# Substitutions in a nanobody designed against MsgA

The starting design was a 124-residue nanobody (VHH) modelled against the DinI-like protein MsgA from Vibrio tapetis.

Target sequence: MRVEMMVQKDKLPKNGLSLITVELEKRLHGIFPDAKVRVRAGTSNRLDIYAHKDKKTLANNIVEQAFNEADEWLFSES

Starting nanobody: QVQLVESGGGLVQAGGSLRLSCAASGRTSSNYAMGWFRRAPGKEREFVATIRWLSGRTFYTDSVKGRFTISRDHAKNTVSLQMNSLRPEDTAVYYCAAIFAIWPPYDEKYVDYWGQGTRVTVSA

A model of the two together, with the target as the first chain:
């Protein structure tokens, strides 16, 4: 399984690429232990999940839940 | 790459109802939260409501909770805002908005795509 993300750098917090990579791998490895996550800065926002069809929905839900909680791990300024 | 086309709006008496719609086109919206911001005359644009496309999780500003309901239709690739118990202070231009999934779904600075705006006027 492979997750590829591009994020506009002007909206990214300091170390944001690494924070996203670590958190998504951590959450995905609970179910997909060989998952690889690649996050880069770019001119647009994109998220692509390369997996077998039967696993894509679960992987998408894991990724979305991580971002529902982003204040805890990406925007942790409190 | 995403285009937002709004419909609805108009003039309504206080206590009345309106329903706004926003159709999204382009790539799939599974990576976005979609919803509405509004700008009242002489004020800054403010968050109203958004819905995460995949999970259906909703977010509302406090002043509209219990009166407004945001929903999504996967088949039509649309979001809708049902506005009930309208008040004169709800008078504003309402803008459809899309925010990429990693961002706070209520913060205007993270909006990637805006609709053209639709005017809602609530008369006393």
């Amino acid at each position: 399984m492979r997750v590829e993300m591009m994020v506009q750098k002007d909206k990214l917090p300091k170390n944001g690429l690494s924070l996203i990579t670590v958190e998504l791998e951590k959450r995905l490895h609970g179910i997909f232990p060989d998952a690889k996550v690649r996050v880069r800065a770019g001119t647009s926002n994109r998220l692509d999940i390369y997996a077998h069809k039967d696993k894509k929905t679960l992987a998408n839900n894991i990724v979305e839940q991580a971002f529902n909680e982003a204040d805890e791990w990406l925007f942790s300024e409190s | 790459q995403v285009q937002l086309v709004e419909s609805g709006g108009g003039l309504v008496q206080a206590g009345g109802s309106l329903r706004l719609s926003c159709a999204a086109s382009g790539r799939t919206s599974s990576n976005y939260a979609m919803g509405w911001f509004r700008r009242a005359p002489g004020k800054e644009r403010e968050f109203v409501a958004t819905i995460r496309w995949l999970s259906g999780r909703t977010f509302y500003t406090d002043s509209v909770k219990g009166r407004f309901t945001i929903s999504r239709d996967h088949a039509k690739n649309t979001v809708s805002l049902q506005m009930n118990s309208l008040r004169p202070e709800d008078t504003a231009v309402y803008y459809c908005a899309a925010i990429f999934a990693i961002w706070p779904p209520y913060d205007e600075k993270y909006v990637d795509y805006w609709g053209q705006g639709t005017r809602v006027t609530v008369s006393a």

Numbering runs sequentially along each chain, not by an antibody scheme. All structures and binding effects here were computed rather than measured.

CDR3 covered a largely hydrophobic patch, with Ile102 against target Met5, Val7 and Phe67, and Trp103 against target Val7, Lys11, Leu12 and Phe75. Binder Phe100 lay on target Asn45 and Arg46, and binder Asp112 formed a salt bridge with target Lys11. CDR2 met a target helix, where binder Arg52 rested on target Glu64 and hydrogen-bonded to Asn68. In CDR1, Asn31 touched target Leu47.

## Ala101Phe

Binder Ala101, in CDR3, only grazed target Phe67. The prediction for Ala101Phe: a better binder, which became the current lead. The new ring reached target Met5 and Leu47 on the strands and Val63, Glu64 and Phe67 on the helix. It probably filled a mostly nonpolar space that a methyl group had left open.

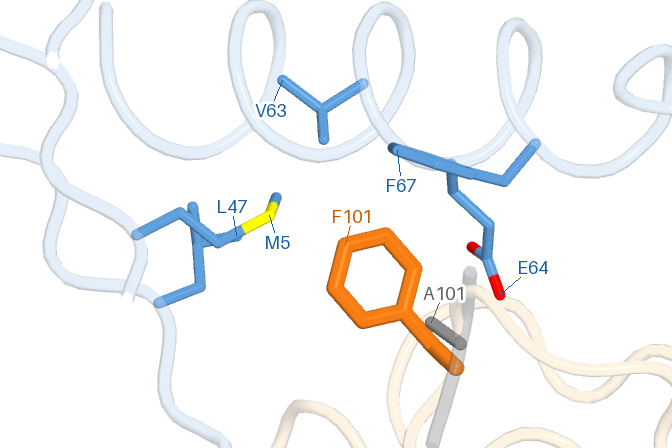
Ala101Phe, with the old side chain in gray, the new one in orange, and target Met5, Leu47, Val63, Glu64 and Phe67 in blue. The close-ups each come from a single predicted structure, whose polar contacts are dashed; a bond that most other predictions lack is treated as absent in the text.

## Tyr32Asn

Tyr32 in CDR1 made only glancing contact with target Asn45. The mutant's affinity was estimated to be lower than that of the current lead, so tyrosine stayed. Asn32 found no lasting partner, although neighbouring binder Asn31 gained a hydrogen bond to target Asn60. These contacts do not explain the loss.

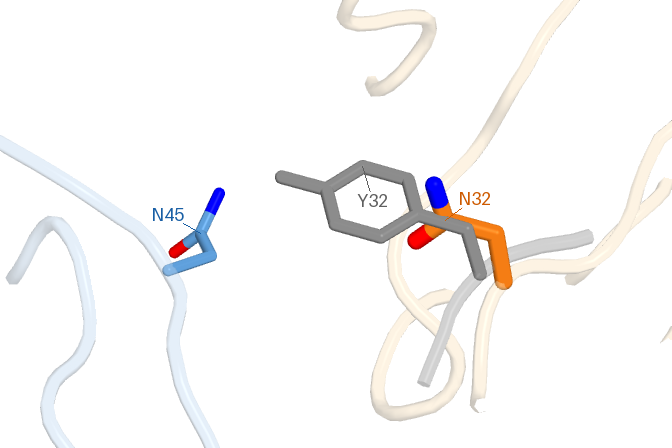
Tyr32Asn beside target Asn45.

## Asn31Ile/Ile102Val

Binder Asn31 lay against target Leu47 and hydrogen-bonded to its backbone, while Ile102 touched target Met5, Val7 and Phe67. The double change was predicted to help binding, and both substitutions were carried forward.

The nanobody shifted. Ile31 had no stable contact, and Val102 now sat on target Val63, Glu64 and Phe67. Binder Phe101 traded target Val63 for Val7 and Asn45, binder Phe59 reached target Asn68, and binder Phe100 left target Asn45 and Arg46. The gain may have come from this reseating, but neither substitution can be credited alone.

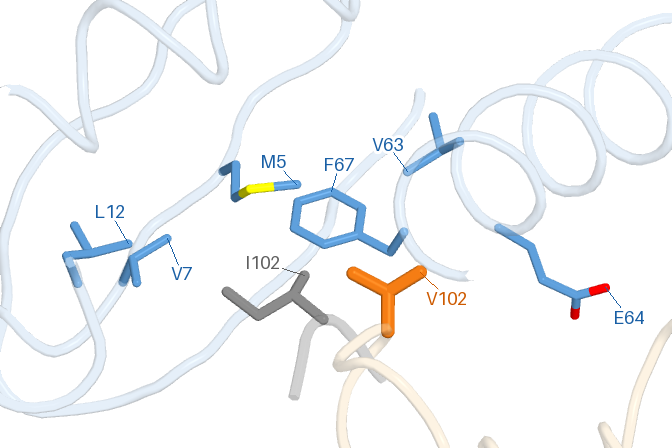
Ile102Val among target Met5, Val7, Leu12, Val63, Glu64 and Phe67.

## Tyr32Ile/Phe59Thr

Binder Tyr32 now brushed target Leu47, and Phe59 in CDR2 rested on target Asn68. The computed verdict: a far worse binder, which was dropped. It could not be placed reliably on the target. Losing the ring over Asn68 may have mattered, but so may the change at position 32.

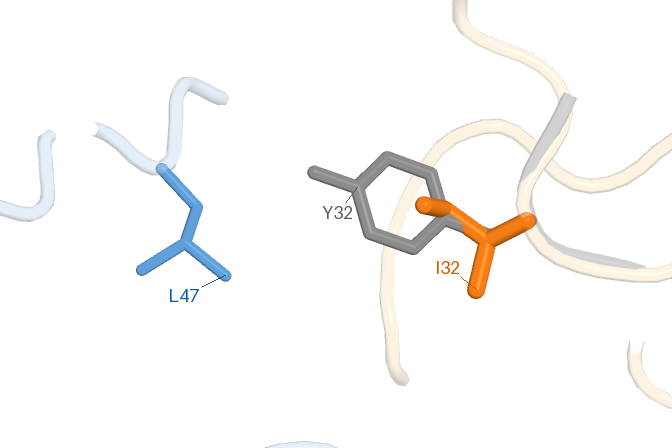
Tyr32Ile near target Leu47, with the mutant superimposed on the earlier pose.

## Tyr32Lys/Leu54Asn

Both binder residues were peripheral, with Tyr32 skimming target Leu47 and CDR2's Leu54 skimming target Asn60, Asn61 and Glu64. Estimated affinity was close to that of the current lead, which was retained. Neither new side chain held a contact, while binder Pro104 picked up target Ala70. Polar residues were apparently tolerable here in this combination, perhaps because little packing was given up.

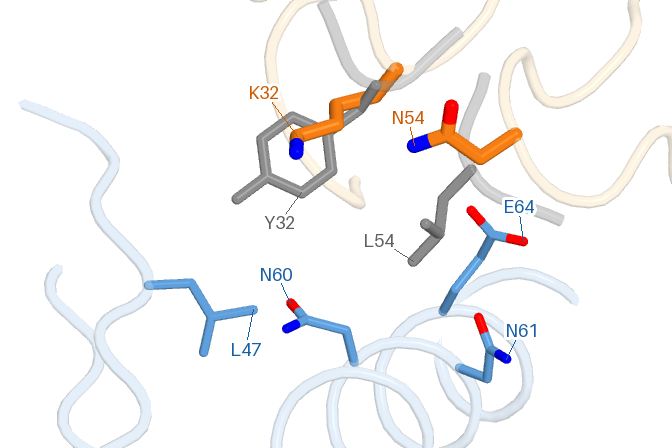
Tyr32Lys/Leu54Asn with target Leu47, Asn60, Asn61 and Glu64.

## Arg52Asn/Pro104Ile

Binder Arg52 lay along target Glu64 and hydrogen-bonded to Asn68. Pro104 in CDR3 lightly touched target Phe67, Ala70 and Phe75. The change was predicted to hurt binding badly and was not kept. No trustworthy pose emerged. Asparagine lacks arginine's reach and charge, and replacing proline frees the loop backbone, so either could have contributed.

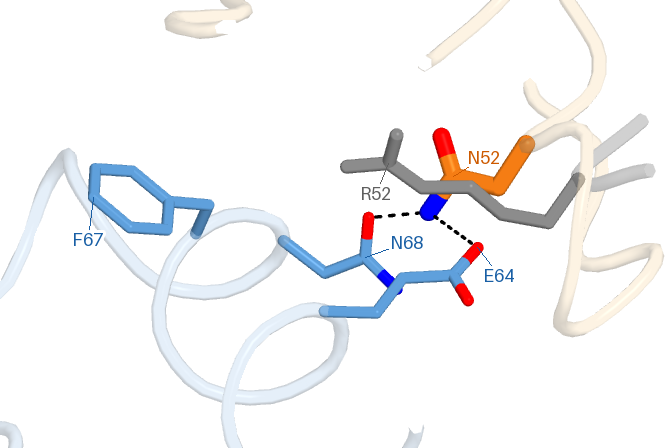
Arg52Asn near target Glu64, Phe67 and Asn68.

## Phe101Tyr

Binder Phe101 was nestled among target Met5, Val7, Asn45, Arg46 and Leu47. The prediction for adding a hydroxyl: a much worse binder, so phenylalanine remained.

Tyr101 kept most of those neighbours and hydrogen-bonded to the backbone of target Met6 and Arg46. However, it no longer lay against target Val7, and binder Val102 lost target Glu64. A hydroxyl must shed water to enter such a site, and the new bonds probably did not repay that cost and the disturbed packing.

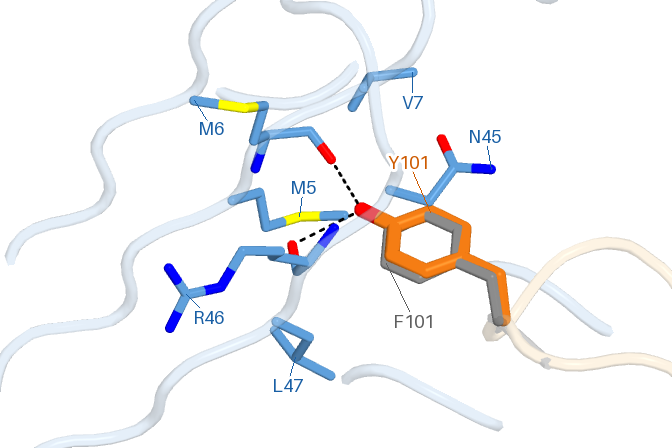
Phe101Tyr among target Met5, Met6, Val7, Asn45, Arg46 and Leu47.

## Tyr32Val/Phe101Leu

This mutant replaced binder Tyr32, at the edge of target Leu47, and the Phe101 ring lying across the target strands. Its affinity was estimated to be far below that of the current lead, and it was discarded. Its position on the target was uncertain. Leucine is hydrophobic but may not fill the space of a flat ring, though its effect cannot be separated from that of Val32.

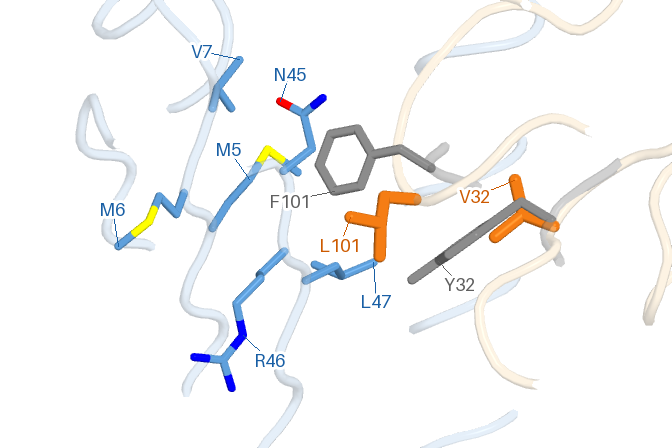
Tyr32Val/Phe101Leu overlaid on the earlier pose, with target Met5, Met6, Val7, Asn45, Arg46 and Leu47.

## Val102Tyr

Binder Val102 sat on the target helix at Val63, Glu64 and Phe67. In the calculation, tyrosine hurt binding and was not adopted. It kept those contacts, added target Leu47 and hydrogen-bonded to target Asn60, but binder Phe101 lost target Val7. The larger side chain may have gained its contacts at the expense of its neighbour's fit.

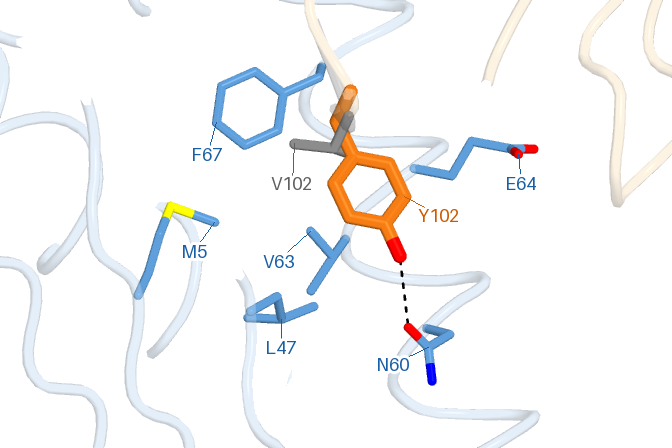
Val102Tyr with target Met5, Leu47, Asn60, Val63, Glu64 and Phe67.

## Arg52Lys/Phe101Ser

Binder Arg52 engaged target Glu64 and Asn68, and Phe101 covered the target strands around Met5 and Leu47. The modelled result: a far weaker binder, leaving the current lead in place. No reliable complex was obtained. Serine would probably leave the nonpolar site unfilled, while lysine could also have weakened the hold on the helix.

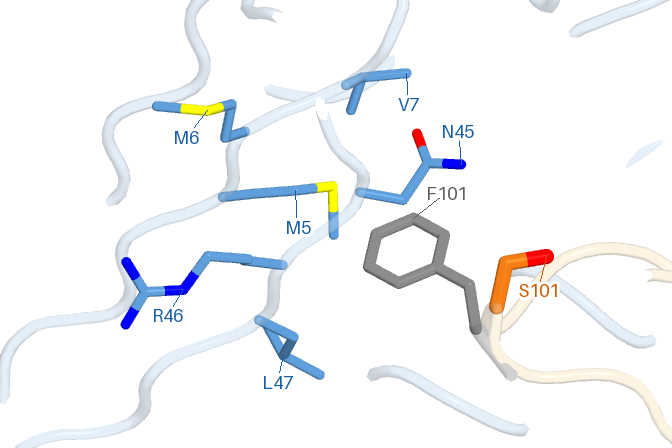
Phe101Ser placed on the earlier pose, with target Met5, Met6, Val7, Asn45, Arg46 and Leu47.

## Val102Ile/Tyr110Phe

Binder Val102 touched target Val63, Glu64 and Phe67. Further along CDR3, Tyr110 lay on target Lys11 and Phe75 and hydrogen-bonded to the Lys11 backbone. Affinity was estimated to be higher than that of the current lead, and this mutant took its place.

The restored Ile102 contacted target Glu64 and Phe67. Phe110 kept both packing partners without the hydrogen bond, and binder Pro104 settled onto target Ala70 and Phe75. Closer nonpolar packing is a plausible reason, although the substitutions were not tested separately.

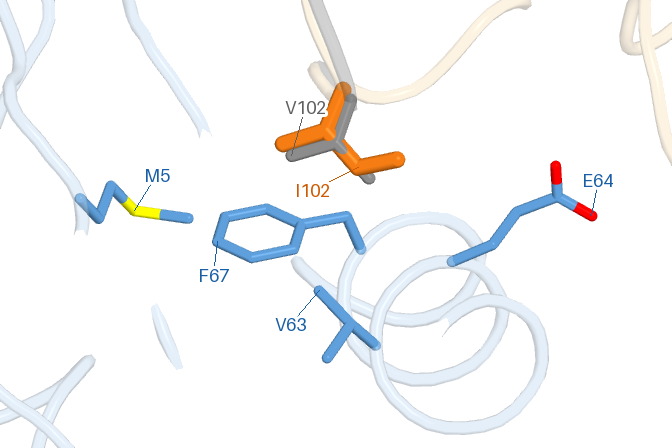
Val102Ile beside target Met5, Val63, Glu64 and Phe67.

## Arg57Asn/Ile102Pro

Arg57 in CDR2 just reached target Gln65 and Asn68, while binder Ile102 rested on target Glu64 and Phe67. The pair was predicted to hurt binding severely and was rejected.

Asn57 grazed target Glu64, and Pro102 met target Leu47, Val63 and Phe67. Nearby contacts were rearranged: binder Phe101 exchanged target Leu47 for Phe67, Trp103 lost target Phe67, and Tyr106 moved its hydrogen bond from the backbone of target Asn68 to Asp71. Proline may have distorted CDR3, but removing a positive charge near an acidic helix could also have been costly.

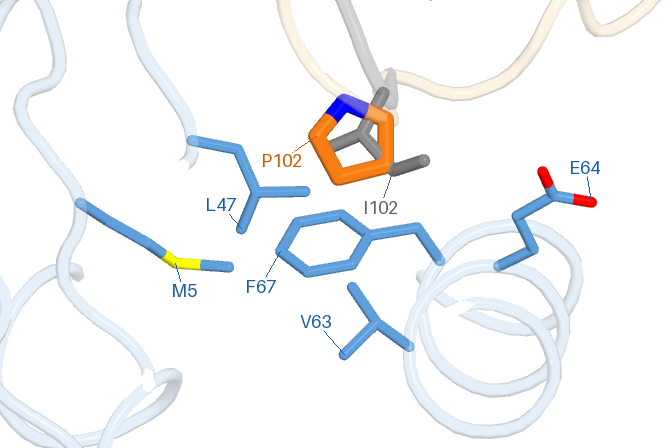
Ile102Pro with target Met5, Leu47, Val63, Glu64 and Phe67.

## Phe100Thr/Phe110Leu

Binder Phe100 had no persistent target contact by now, whereas Phe110 lay against target Lys11 and Phe75. The prediction: essentially no change in binding, and the current lead stood. Thr100 also stayed clear of the target, and Leu110 kept only target Phe75. This suggests that the ring at 100 was dispensable and that another hydrophobic residue could serve at 110.

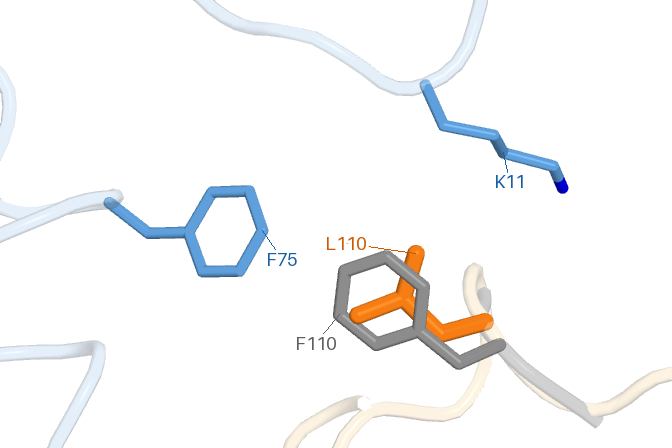
Phe110Leu next to target Lys11 and Phe75.

## Pro104Ser

Binder Pro104 sat against target Ala70 and Phe75. The serine mutant's estimated affinity fell far below that of the current lead, so proline stayed. Ser104 merely brushed target Phe67, although binder Ile102 gained target Val63. Proline probably supplied both a nonpolar surface and a backbone restraint, neither of which serine offers.

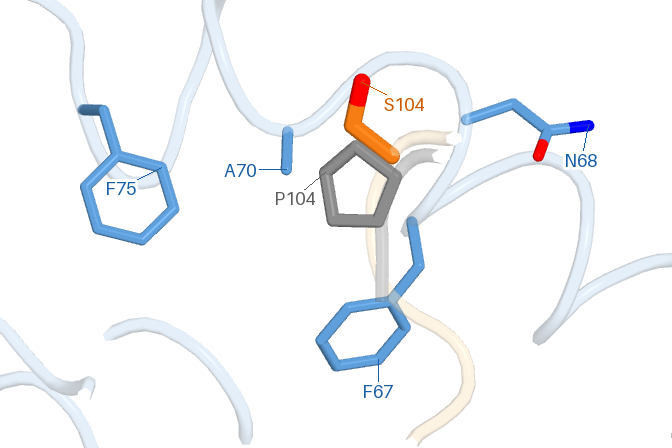
Pro104Ser with target Phe67, Asn68, Ala70 and Phe75.

## Phe110Leu/Asp112Thr

Binder Phe110 touched target Lys11 and Phe75, while Asp112 in CDR3 no longer had a regular partner on the target. The change was computed to hurt binding greatly and was not retained. The mutant had no dependable pose. Since Leu110 had been tolerated alongside Thr100, suspicion falls on Asp112Thr, perhaps through loop shape or charge, but direct contacts offer no explanation.

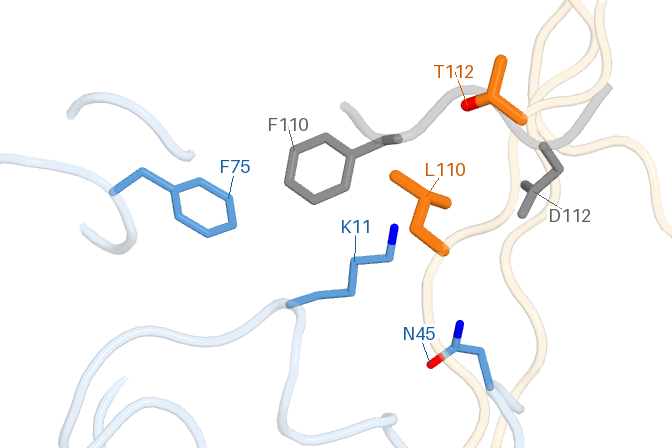
Phe110Leu/Asp112Thr superimposed on the earlier pose, with target Lys11, Asn45 and Phe75.

## Arg52Tyr/Arg57Tyr

In the current lead, Arg52 lay on target Glu64, formed a salt bridge with it and hydrogen-bonded to target Asn68. Binder Arg57 skimmed target Gln65 and Asn68. The predicted outcome: a much poorer binder, which went no further.

Tyr52 still touched target Glu64 and bonded to Asn68, and Tyr57 hydrogen-bonded to target Gln65. The salt bridge was gone, however, and binder Phe59 lost target Asn68. Neutral hydrogen bonds probably could not replace positive charge beside this acidic helix.

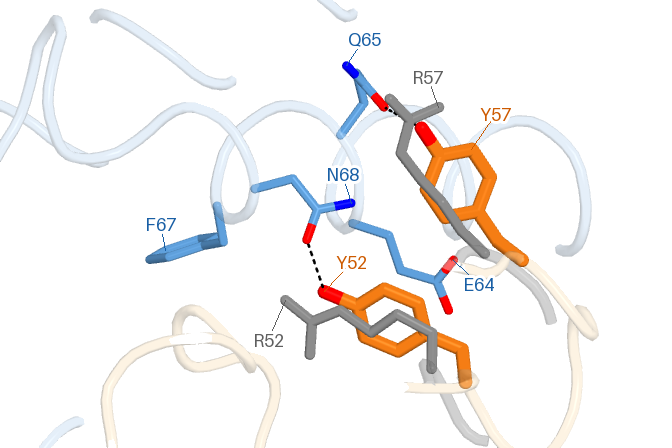
Arg52Tyr/Arg57Tyr facing target Glu64, Gln65, Phe67 and Asn68.

## Arg52Lys

Here binder Arg52, the partner of target Glu64 and Asn68, was replaced on its own. Affinity was estimated to be much lower than that of the current lead, and arginine was kept. Lys52 preserved the packing on Glu64 and the hydrogen bond to Asn68, but not the salt bridge. Charge alone seems insufficient, probably because arginine's longer reach and broad guanidinium group let it bond to both partners at once.

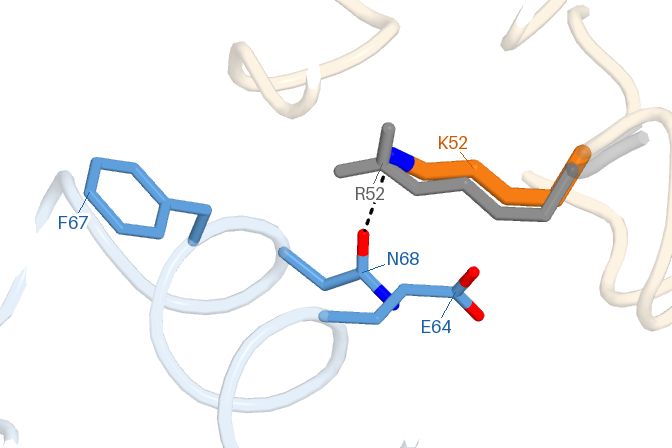
Arg52Lys beside target Glu64, Phe67 and Asn68.

## Ile31Asn/Asp112Thr

Neither Ile31 nor Asp112 of the binder was in sustained contact with the target. Changing them was predicted to hurt binding heavily, and the mutant was set aside.

Asn31 grazed target Leu47 and Asn60, Thr112 grazed target Asn45, and the nanobody shifted. Binder Phe100 returned to target Asn45 and Arg46, Phe101 gave those up for target Val63, and Phe59 left target Asn68. This partly reversed the shift seen with Asn31Ile/Ile102Val, hinting that position 31 influenced the pose, though Asp112Thr could also account for the loss.

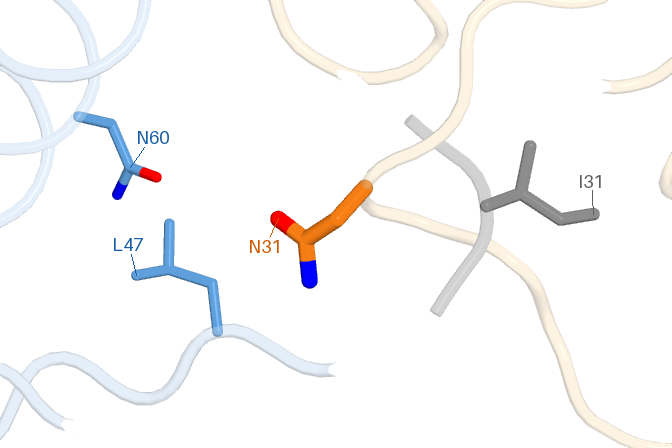
Ile31Asn near target Leu47 and Asn60, with the old binder overlaid on the new pose.

## The final design: Asn31Ile/Ala101Phe/Tyr110Phe

The best design was the one produced by Val102Ile/Tyr110Phe. Position 102 had returned to isoleucine, leaving three net substitutions. It was predicted to bind far better than the starting nanobody, and its interface was modelled with confidence.

Final sequence: QVQLVESGGGLVQAGGSLRLSCAASGRTSSIYAMGWFRRAPGKEREFVATIRWLSGRTFYTDSVKGRFTISRDHAKNTVSLQMNSLRPEDTAVYYCAAIFFIWPPYDEKFVDYWGQGTRVTVSA

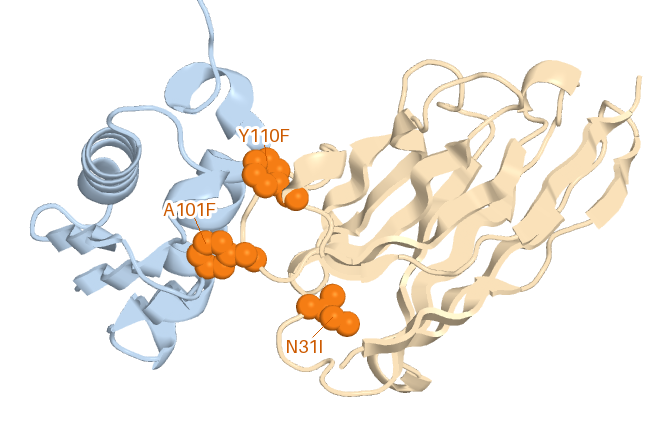
The final complex, with the target in pale blue, the binder in pale orange and the side chains that differ from the start as orange spheres.

## What the predictions favor against MsgA

The predictions favored a hydrophobic CDR3 spanning the target's strands and helix. Binder position 101 did best with phenylalanine against target Met5, Val7 and Asn45 to Leu47. Position 102 suited a branched aliphatic residue, isoleucine or valine, beside target Phe67, and 104 preferred proline against target Ala70 and Phe75. Binder Trp103 covered target Val7, Leu12 and Phe67 but was never varied. At 110, nonpolar contact with target Phe75 appeared more useful than a hydroxyl.

On the polar side, the predictions favored arginine specifically at binder position 52, bridging target Glu64 and Asn68, with binder Ser55, Phe59 and Tyr106 also meeting that helix. Binder Ile31 and Asp112 looked worth keeping despite their lack of direct contacts, although that evidence came only from paired substitutions.

The calculations argued against a hydroxyl on the ring at 101, a bulky tyrosine at 102, serine at 104, asparagine at 32 and even lysine at 52. Extra hydrogen bonds did not improve predicted binding when they came with disturbed hydrophobic packing or the loss of the salt bridge to target Glu64.